Researcher: The binder covers a surface of the DUF2249 domain-containing protein from Aquabacterium sp. formed mainly by two helices and their neighbouring loops.

The target is MSELSTGGLLDVRHLRPHERHAVILASFDALAEGQAIEVVSDHQPVALYHQFASIRRDQFRWESVECGPQVWRVRIQRQDGSFA

The starting minibinder, 93 residues long, is PLLFAAGEPPEGLMSVARFREIFRAFRALDRAVARGRPLARRDRRIIADFAREPQQRALGDDFISYIVTGLRQSDRQAERMERAFRRIVRESQ

Modelled complex:
Amino acid sequence: MSELSTGGLLDVRHLRPHERHAVILASFDALAEGQAIEVVSDHQPVALYHQFASIRRDQFRWESVECGPQVWRVRIQRQDGSFA
Amino acid sequence: PLLFAAGEPPEGLMSVARFREIFRAFRALDRAVARGRPLARRDRRIIADFAREPQQRALGDDFISYIVTGLRQSDRQAERMERAFRRIVRESQ
């Protein structure tokens, strides 16, 4: 679905838990350089960060916009910083 | 802007060592469920300790999503992992 791949707000609280990272990664991969998604979650996205650090190393910026205790918001920006 | 140096988790996130410990336990849960076998006592204890706090229980879904996405697991396997995790949470209270 293209509307989930567009920059902007992506609220995953309504998705089944096992679907969340797939939707987030697909939305991120659809971004143009410099565009960002903002992920809204019901918990601190610890494993999501490590997944990005593992598979999209140097291709994203991570900014915690809201840090609970009820809502976590993270802005994830696509950025090509590696040509090594 | 980033709140930490490259390769380090953002402030307030779990240490890399603790993350690896919990991740390995959830990987073991995935394998145990896929094979229809009980989870090893050591790994069950790690997950039970992790699930003791309410906020940590919510983080369990995050680890499951990582494993499901990273290993391209079926929806059925993912749901079995979720049920097994929730059983451990209930039994840990």

How do they meet?

Modeller: The structures and binding effects here are all computed, and none is measured. The binder's opening loop and helix 1 cover target V46, A47, Y49 and H50. Helix 3 lies across target H21 and H43, and helix 4 reaches target R16 and H18.

Researcher: If P1A/G7A/A28Q is made in the binder, would you call the result stronger or weaker?

Modeller: Much stronger, by prediction. Positions 1 and 7 in the opening loop and 28 in helix 1 have no lasting target contact before or after, and binder E82 stops resting on target P17. The contacts don't explain the gain. This candidate becomes the parent sequence, on which further changes are made.

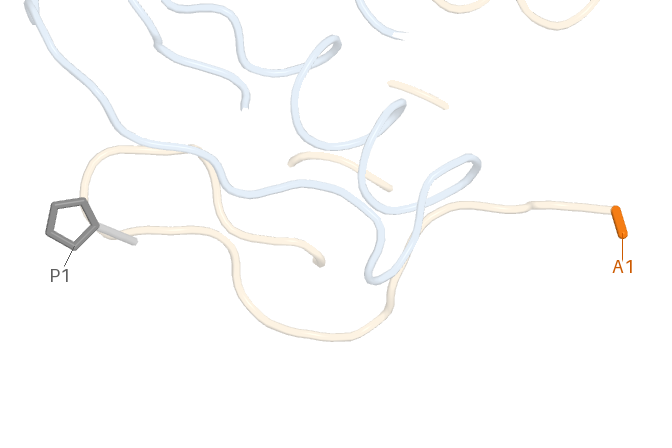
P1A is shown with the old binder laid onto the new pose, the old side chain gray and the new orange, with no target residue (otherwise blue) near enough to draw. Each close-up shows one of several predicted models, with close polar atoms joined by dashes; the text counts only contacts that most of the models share.

Researcher: Does the A1P/S15T/G70L candidate retain less affinity than the parent sequence?

Modeller: Yes, it is predicted to retain far less. Position 1 stays clear of the target, loop residue 15 loses its faint touch on target H50, and L70 in helix 3 grazes target Q51 as glycine does. Binder D62 also leaves target P45. No single change can be blamed from this candidate.

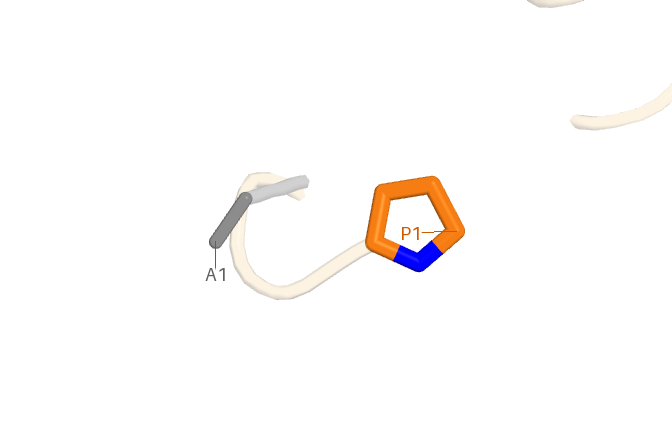
A1P is shown with the old binder laid onto the new pose and no target residue nearby.

Researcher: What's D62Y/A78F/E82K likely to do to binding?

Modeller: Likely diminish it greatly, with no reliable bound structure predicted. In helix 3, D62 hydrogen-bonds to target H21 and the backbone of target V46, A47 and L48. A small carboxylate suits that helix start, where tyrosine probably cannot fit. In helix 4, A78 and E82 both engage target H18, so added bulk and reversed charge may also hurt.

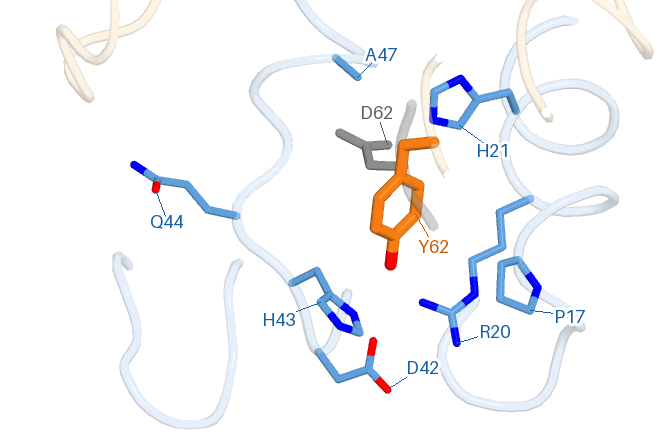
D62Y is shown among target P17, R20, H21, D42, H43, Q44 and A47.

Researcher: Would A58S/S65N/Y66D make a stronger or weaker binder?

Modeller: Far weaker, as modelled, and its placement is uncertain. These helix 3 changes replace A58 against target H43, S65 bonded to the backbone of target P17 and H21, and Y66 over target A47, H50 and Q51. Trading that ring for a charge could be costly, though it isn't tested alone.

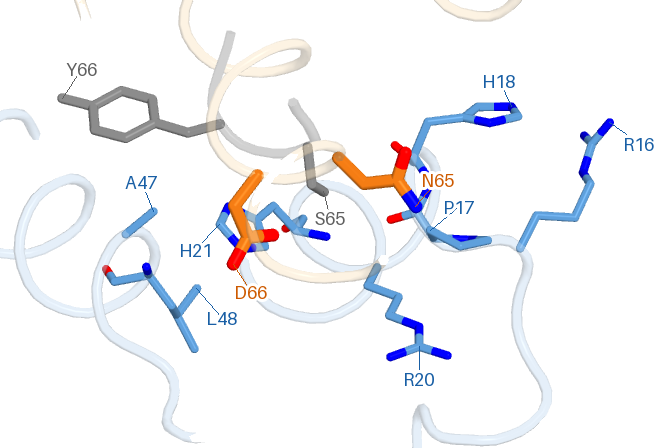
Y66D and S65N are laid onto the earlier pose, near target residues including P17, H18, H21 and A47.

Researcher: Does F19M retain less affinity than the parent sequence?

Modeller: Yes, much less is expected, and no convincing complex emerges. F19 in helix 1 rests against target A47 and H50. Methionine is also hydrophobic, so this lone change suggests that the flat, rigid ring matters.

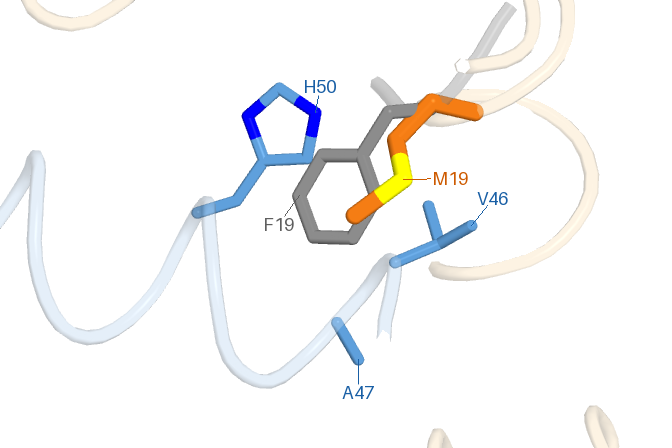
F19M is shown beside target V46, A47 and H50.

Researcher: What's A7G/Q56G/Q73L likely to do?

Modeller: Likely enhance binding, the predictions say. Position 7 reverts to glycine, and neither it, 56 in helix 3, nor loop residue 73 holds the target before or after. However, binder Q55 gains packing with target H43 and W72, and binder S65 bonds to target H18's backbone, while binder L59 leaves target Q44 and binder D62 leaves target P45. The benefit may be indirect. This is the new parent sequence.

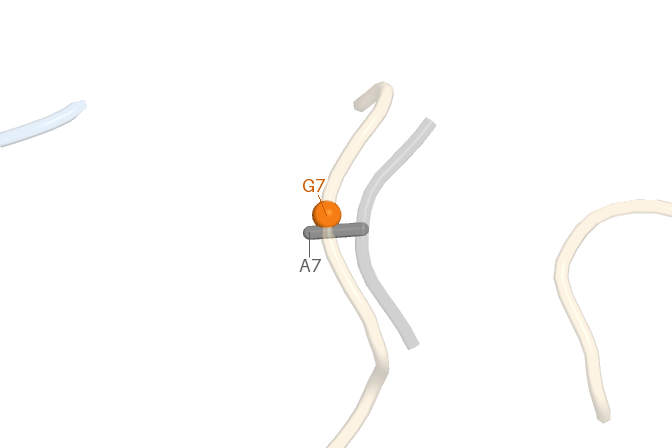
A7G is shown with no target residue close enough to draw.

Researcher: With M14D/D61E/V68A, would you call the binder stronger or weaker?

Modeller: Weaker, by prediction. Loop residue 14 loses its packing against target V46 and its backbone hydrogen bond to target H50. In helix 3, E61 still meets target P17, but the smaller A68 hardly reaches target H18. Lost nonpolar contact plausibly outweighs gains such as binder P10 meeting target Q44.

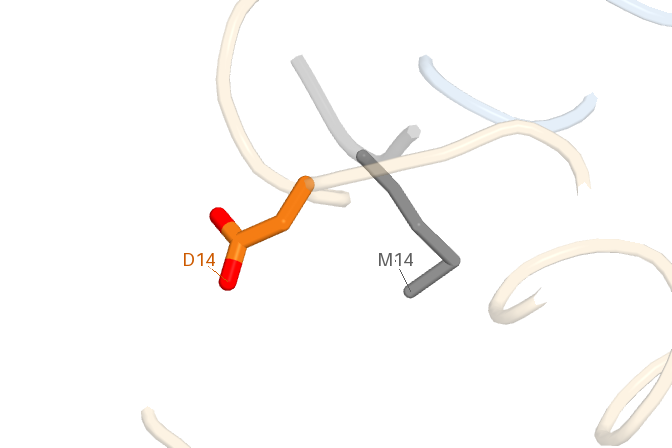
M14D is shown with the old binder laid onto the new pose and no target residue in range.

Researcher: Does L59W/V68L/E82M hold less affinity than the parent sequence?

Modeller: Yes, far less as computed, with no dependable placement. In helix 3, L59 sits against target V46 and V68 against target H18, so larger side chains may crowd them. M82 also cannot reproduce glutamate's hydrogen bonds to target H18.

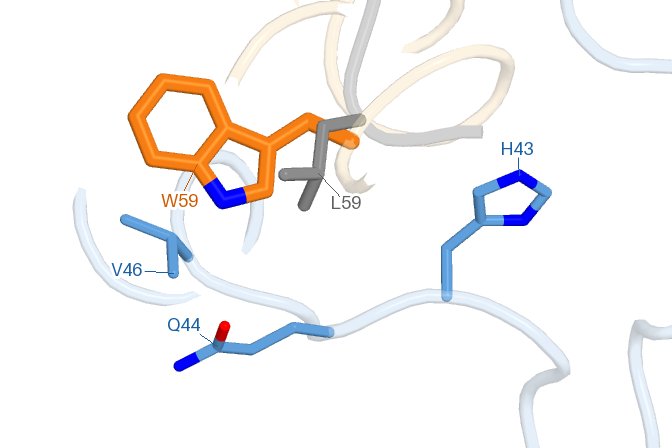
L59W is shown beside target H43, Q44 and V46.

Researcher: How is F19L/Q55D/L59F likely to affect binding?

Modeller: It is predicted to diminish it sharply, leaving the bound arrangement unresolved. The binder loses its ring against target A47 and H50 and adds bulk beside target V46. Its loop residue Q55 bonds to the backbone of target D42, where another aspartate might be repelled. Any of these could contribute.

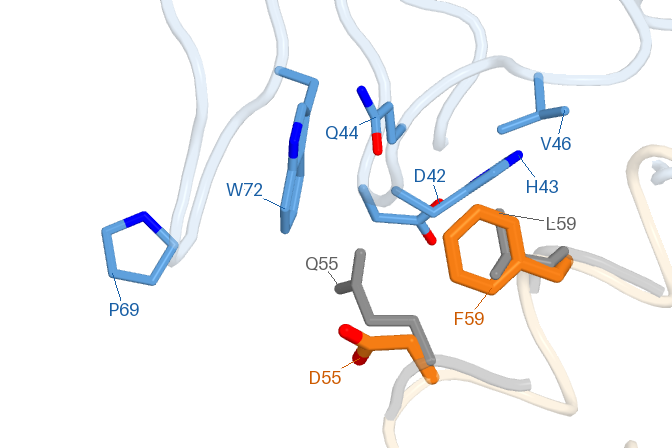
L59F and Q55D are shown with target D42, H43, Q44, V46, P69 and W72.

Researcher: If E8R/S15A/Y66F is made, is the result stronger or weaker?

Modeller: Much weaker, as modelled. Binder position 8 still skims target Y49, A15 loses serine's light touch on target H50, and F66 keeps the ring's contacts with target A47, H50 and Q51. Such small differences leave the large drop unexplained.

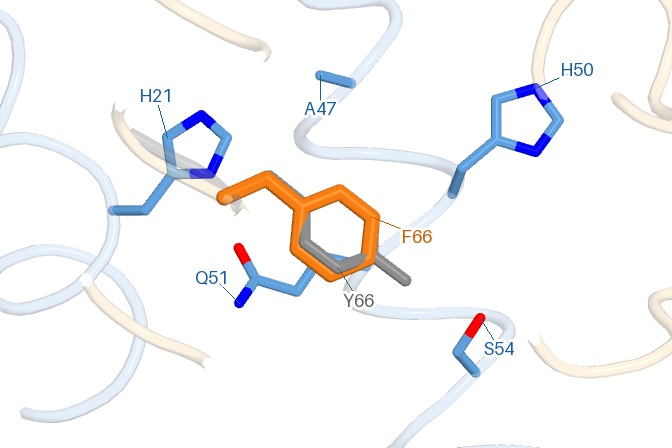
Y66F is shown with target H21, A47, H50, Q51 and S54.

Researcher: Does G56N/G70Y/D75P retain less affinity than the parent sequence?

Modeller: Yes, predicted affinity is far lower. P75 removes a salt bridge to target R16 and may distort helix 4. Binder position 70 no longer brushes target Q51. Binder N56 stays off the target, but its neighbour Q55 loses packing with target H43 and W72.

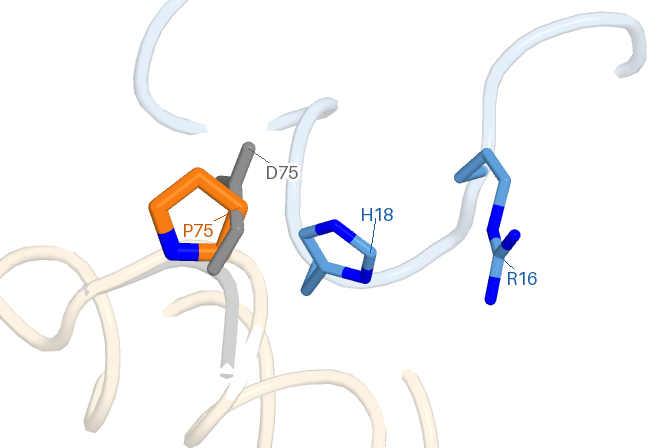
D75P is shown beside target R16 and H18.

Researcher: What's A5E/Y66F/E79K likely to do to binding?

Modeller: Likely diminish it, by prediction. In helix 4, K79 replaces a salt bridge to target R16 with a nearby positive charge, a plausible cause. Loop residue 5 also loses its slight touch on target A53, while binder F66 keeps its packing and adds a backbone hydrogen bond to target Q51.

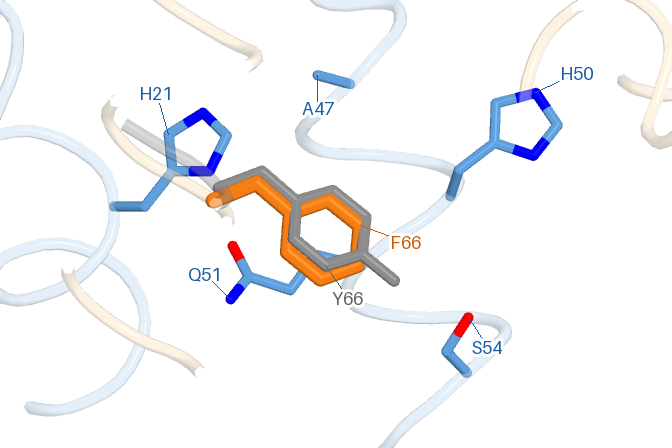
Y66F is shown against target H21, A47, H50, Q51 and S54.

Researcher: Would S15T alone give a stronger or weaker binder?

Modeller: Far weaker, as computed. Adding a methyl group in this loop costs only a glancing contact with target H50, too little to explain the result. The earlier candidates containing S15T or S15A also fare badly, so serine's small size and hydroxyl may together support the loop's shape.

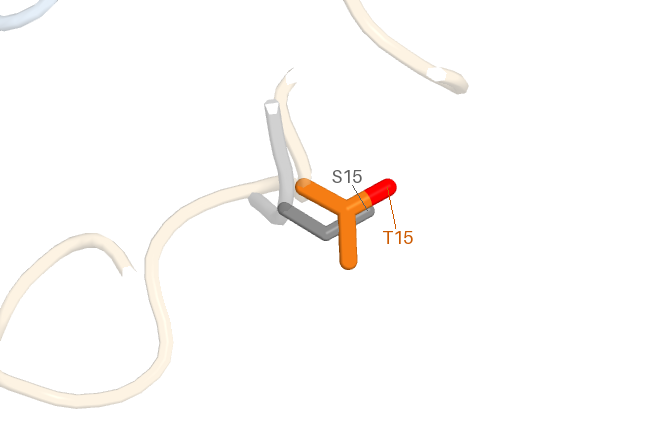
S15T is shown with no target residue near enough to appear.

Researcher: Does L3S/P10L/S65N keep less affinity than the parent sequence?

Modeller: Yes, much less is predicted. Binder N65 keeps hydrogen bonds to the backbone of target P17 and H21 but loses that to H18. In the opening loop, position 3 stays marginal and L10 meets target W62 as well as Y49, yet binder P9 leaves target Y49 and binder M14 loses its bond to target H50. Either region could be responsible.

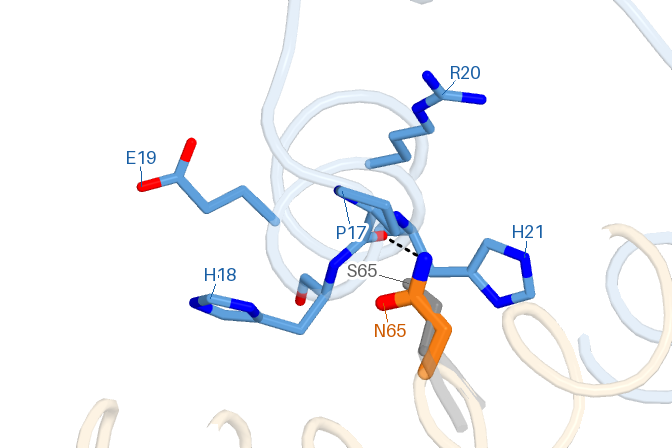
S65N is shown with target P17, H18, E19, R20 and H21.

Researcher: What's G70L likely to do by itself?

Modeller: Likely enhance binding, as modelled. Binder position 70 still only grazes target Q51. Binder Q55 gains a bond to target Q44's backbone, while binder Y66 leaves target A47 and H50. The contacts offer no clear reason, though leucine may steady helix 3 better than glycine. The drop with A1P/S15T/G70L therefore probably comes from its other changes. This candidate becomes the parent sequence.

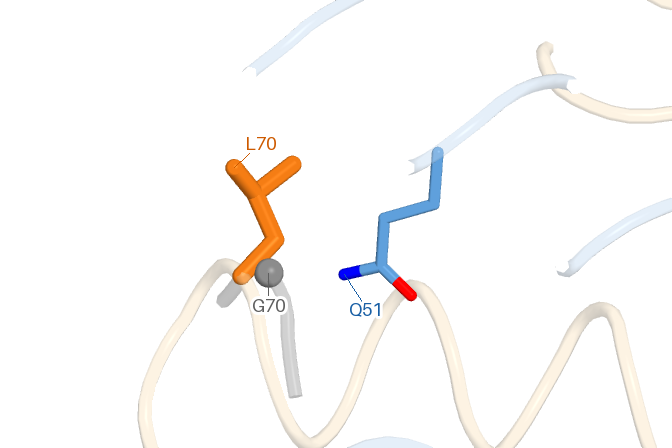
G70L is shown beside target Q51.

Researcher: With D62E/A78E/E79D, would you expect stronger or weaker binding?

Modeller: Far weaker is the prediction. Binder E62 keeps a bond to target H43 and reaches the backbone of target A47 and L48, and binder E78 adds a bond to target H18. But the shorter D79 loses the salt bridge to target R16, and binder M14, L59 and S65 each lose contact. The additions may come at the expense of the overall fit.

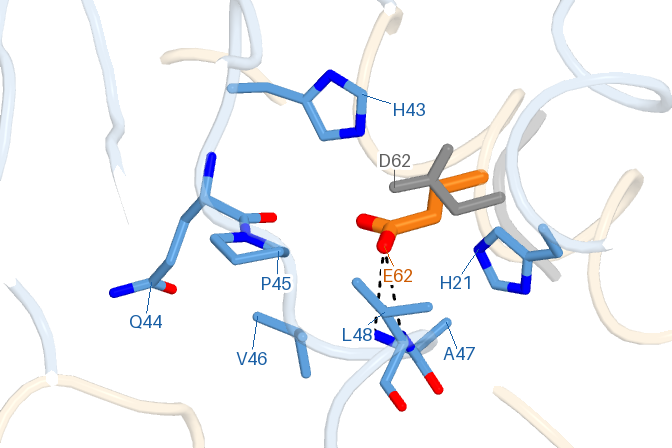
D62E is shown among target H21, H43, Q44, P45, V46, A47 and L48.

Researcher: Does T69L retain less affinity than the parent sequence?

Modeller: Yes, far less, as computed. T69 in helix 3 rests on target A22 and hydrogen-bonds to its backbone. Leucine spreads across target H21, A22 and L25 but lacks that bond, suggesting that a small hydroxyl-bearing side chain suits this spot better.

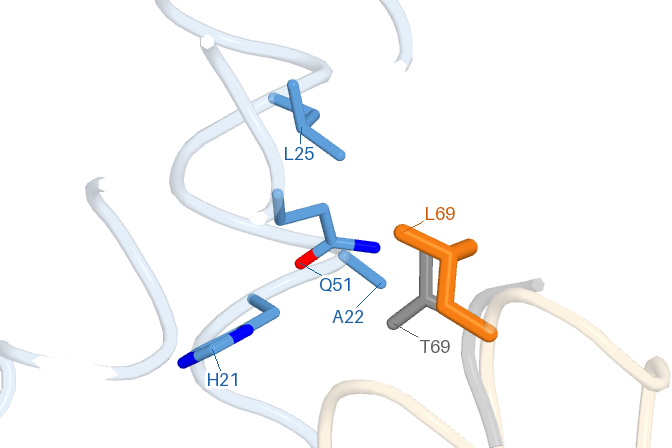
T69L is shown with target H21, A22, L25 and Q51.

Researcher: What's F19N/D62Y/V68Q likely to do to binding?

Modeller: Likely diminish it greatly, with no trustworthy complex predicted. It removes binder F19's ring from target A47 and H50 and binder D62's carboxylate from target H43. Binder V68 only skims target H18, so the other changes are likelier causes, consistent with earlier candidates.

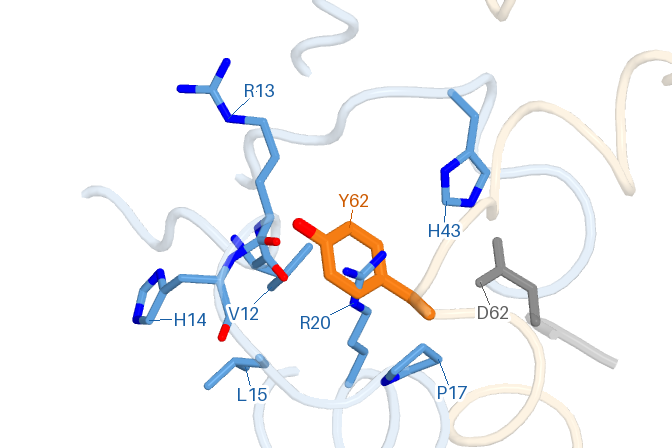
D62Y is laid onto the earlier pose, near target V12, R13, H14, L15, P17, R20 and H43.

Researcher: Which design comes out best overall?

Modeller: The one carrying P1A/A28Q/Q56G/G70L/Q73L, with position 7 back at glycine. It is predicted to bind far better than the start, with a confidently modelled interface.

Its sequence is ALLFAAGEPPEGLMSVARFREIFRAFRQLDRAVARGRPLARRDRRIIADFAREPQGRALGDDFISYIVTLLRLSDRQAERMERAFRRIVRESQ

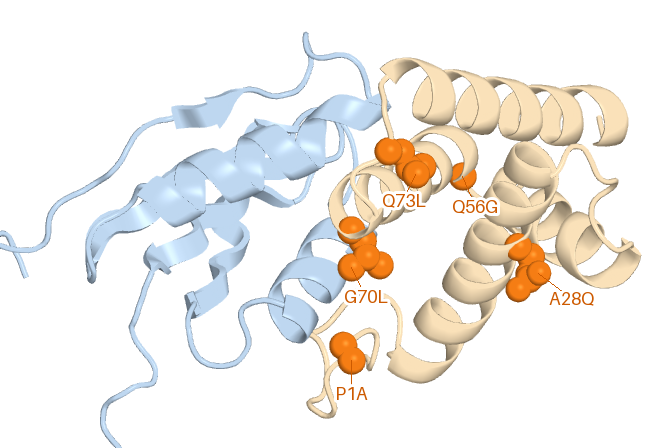
The final complex is shown with the target pale blue, the binder pale orange and side chains that differ from the start as orange spheres.

Researcher: What does this target want from a binder?

Modeller: The predictions favor nonpolar cover over target V46, A47, Y49 and H50, supplied by binder P9, P10, L13, M14, L59 and particularly the F19 ring. They favor small hydroxyl side chains at binder 65 and 69 for bonding to the target backbone, aspartate at 62 beside target H43, and serine at 15. On helix 4, they favor acidic D75 and E79 facing target R16, with E82 bonding to target H18.

They disfavor extra bulk at binder 59 or 62 and positive charge near target R16, although that evidence comes from combined changes. The clearest changes to avoid are F19M, S15T and T69L, each isolated. Every retained change lies at a position with little or no target contact, so the predictions favor keeping the interface side chains and adjusting the structure around them.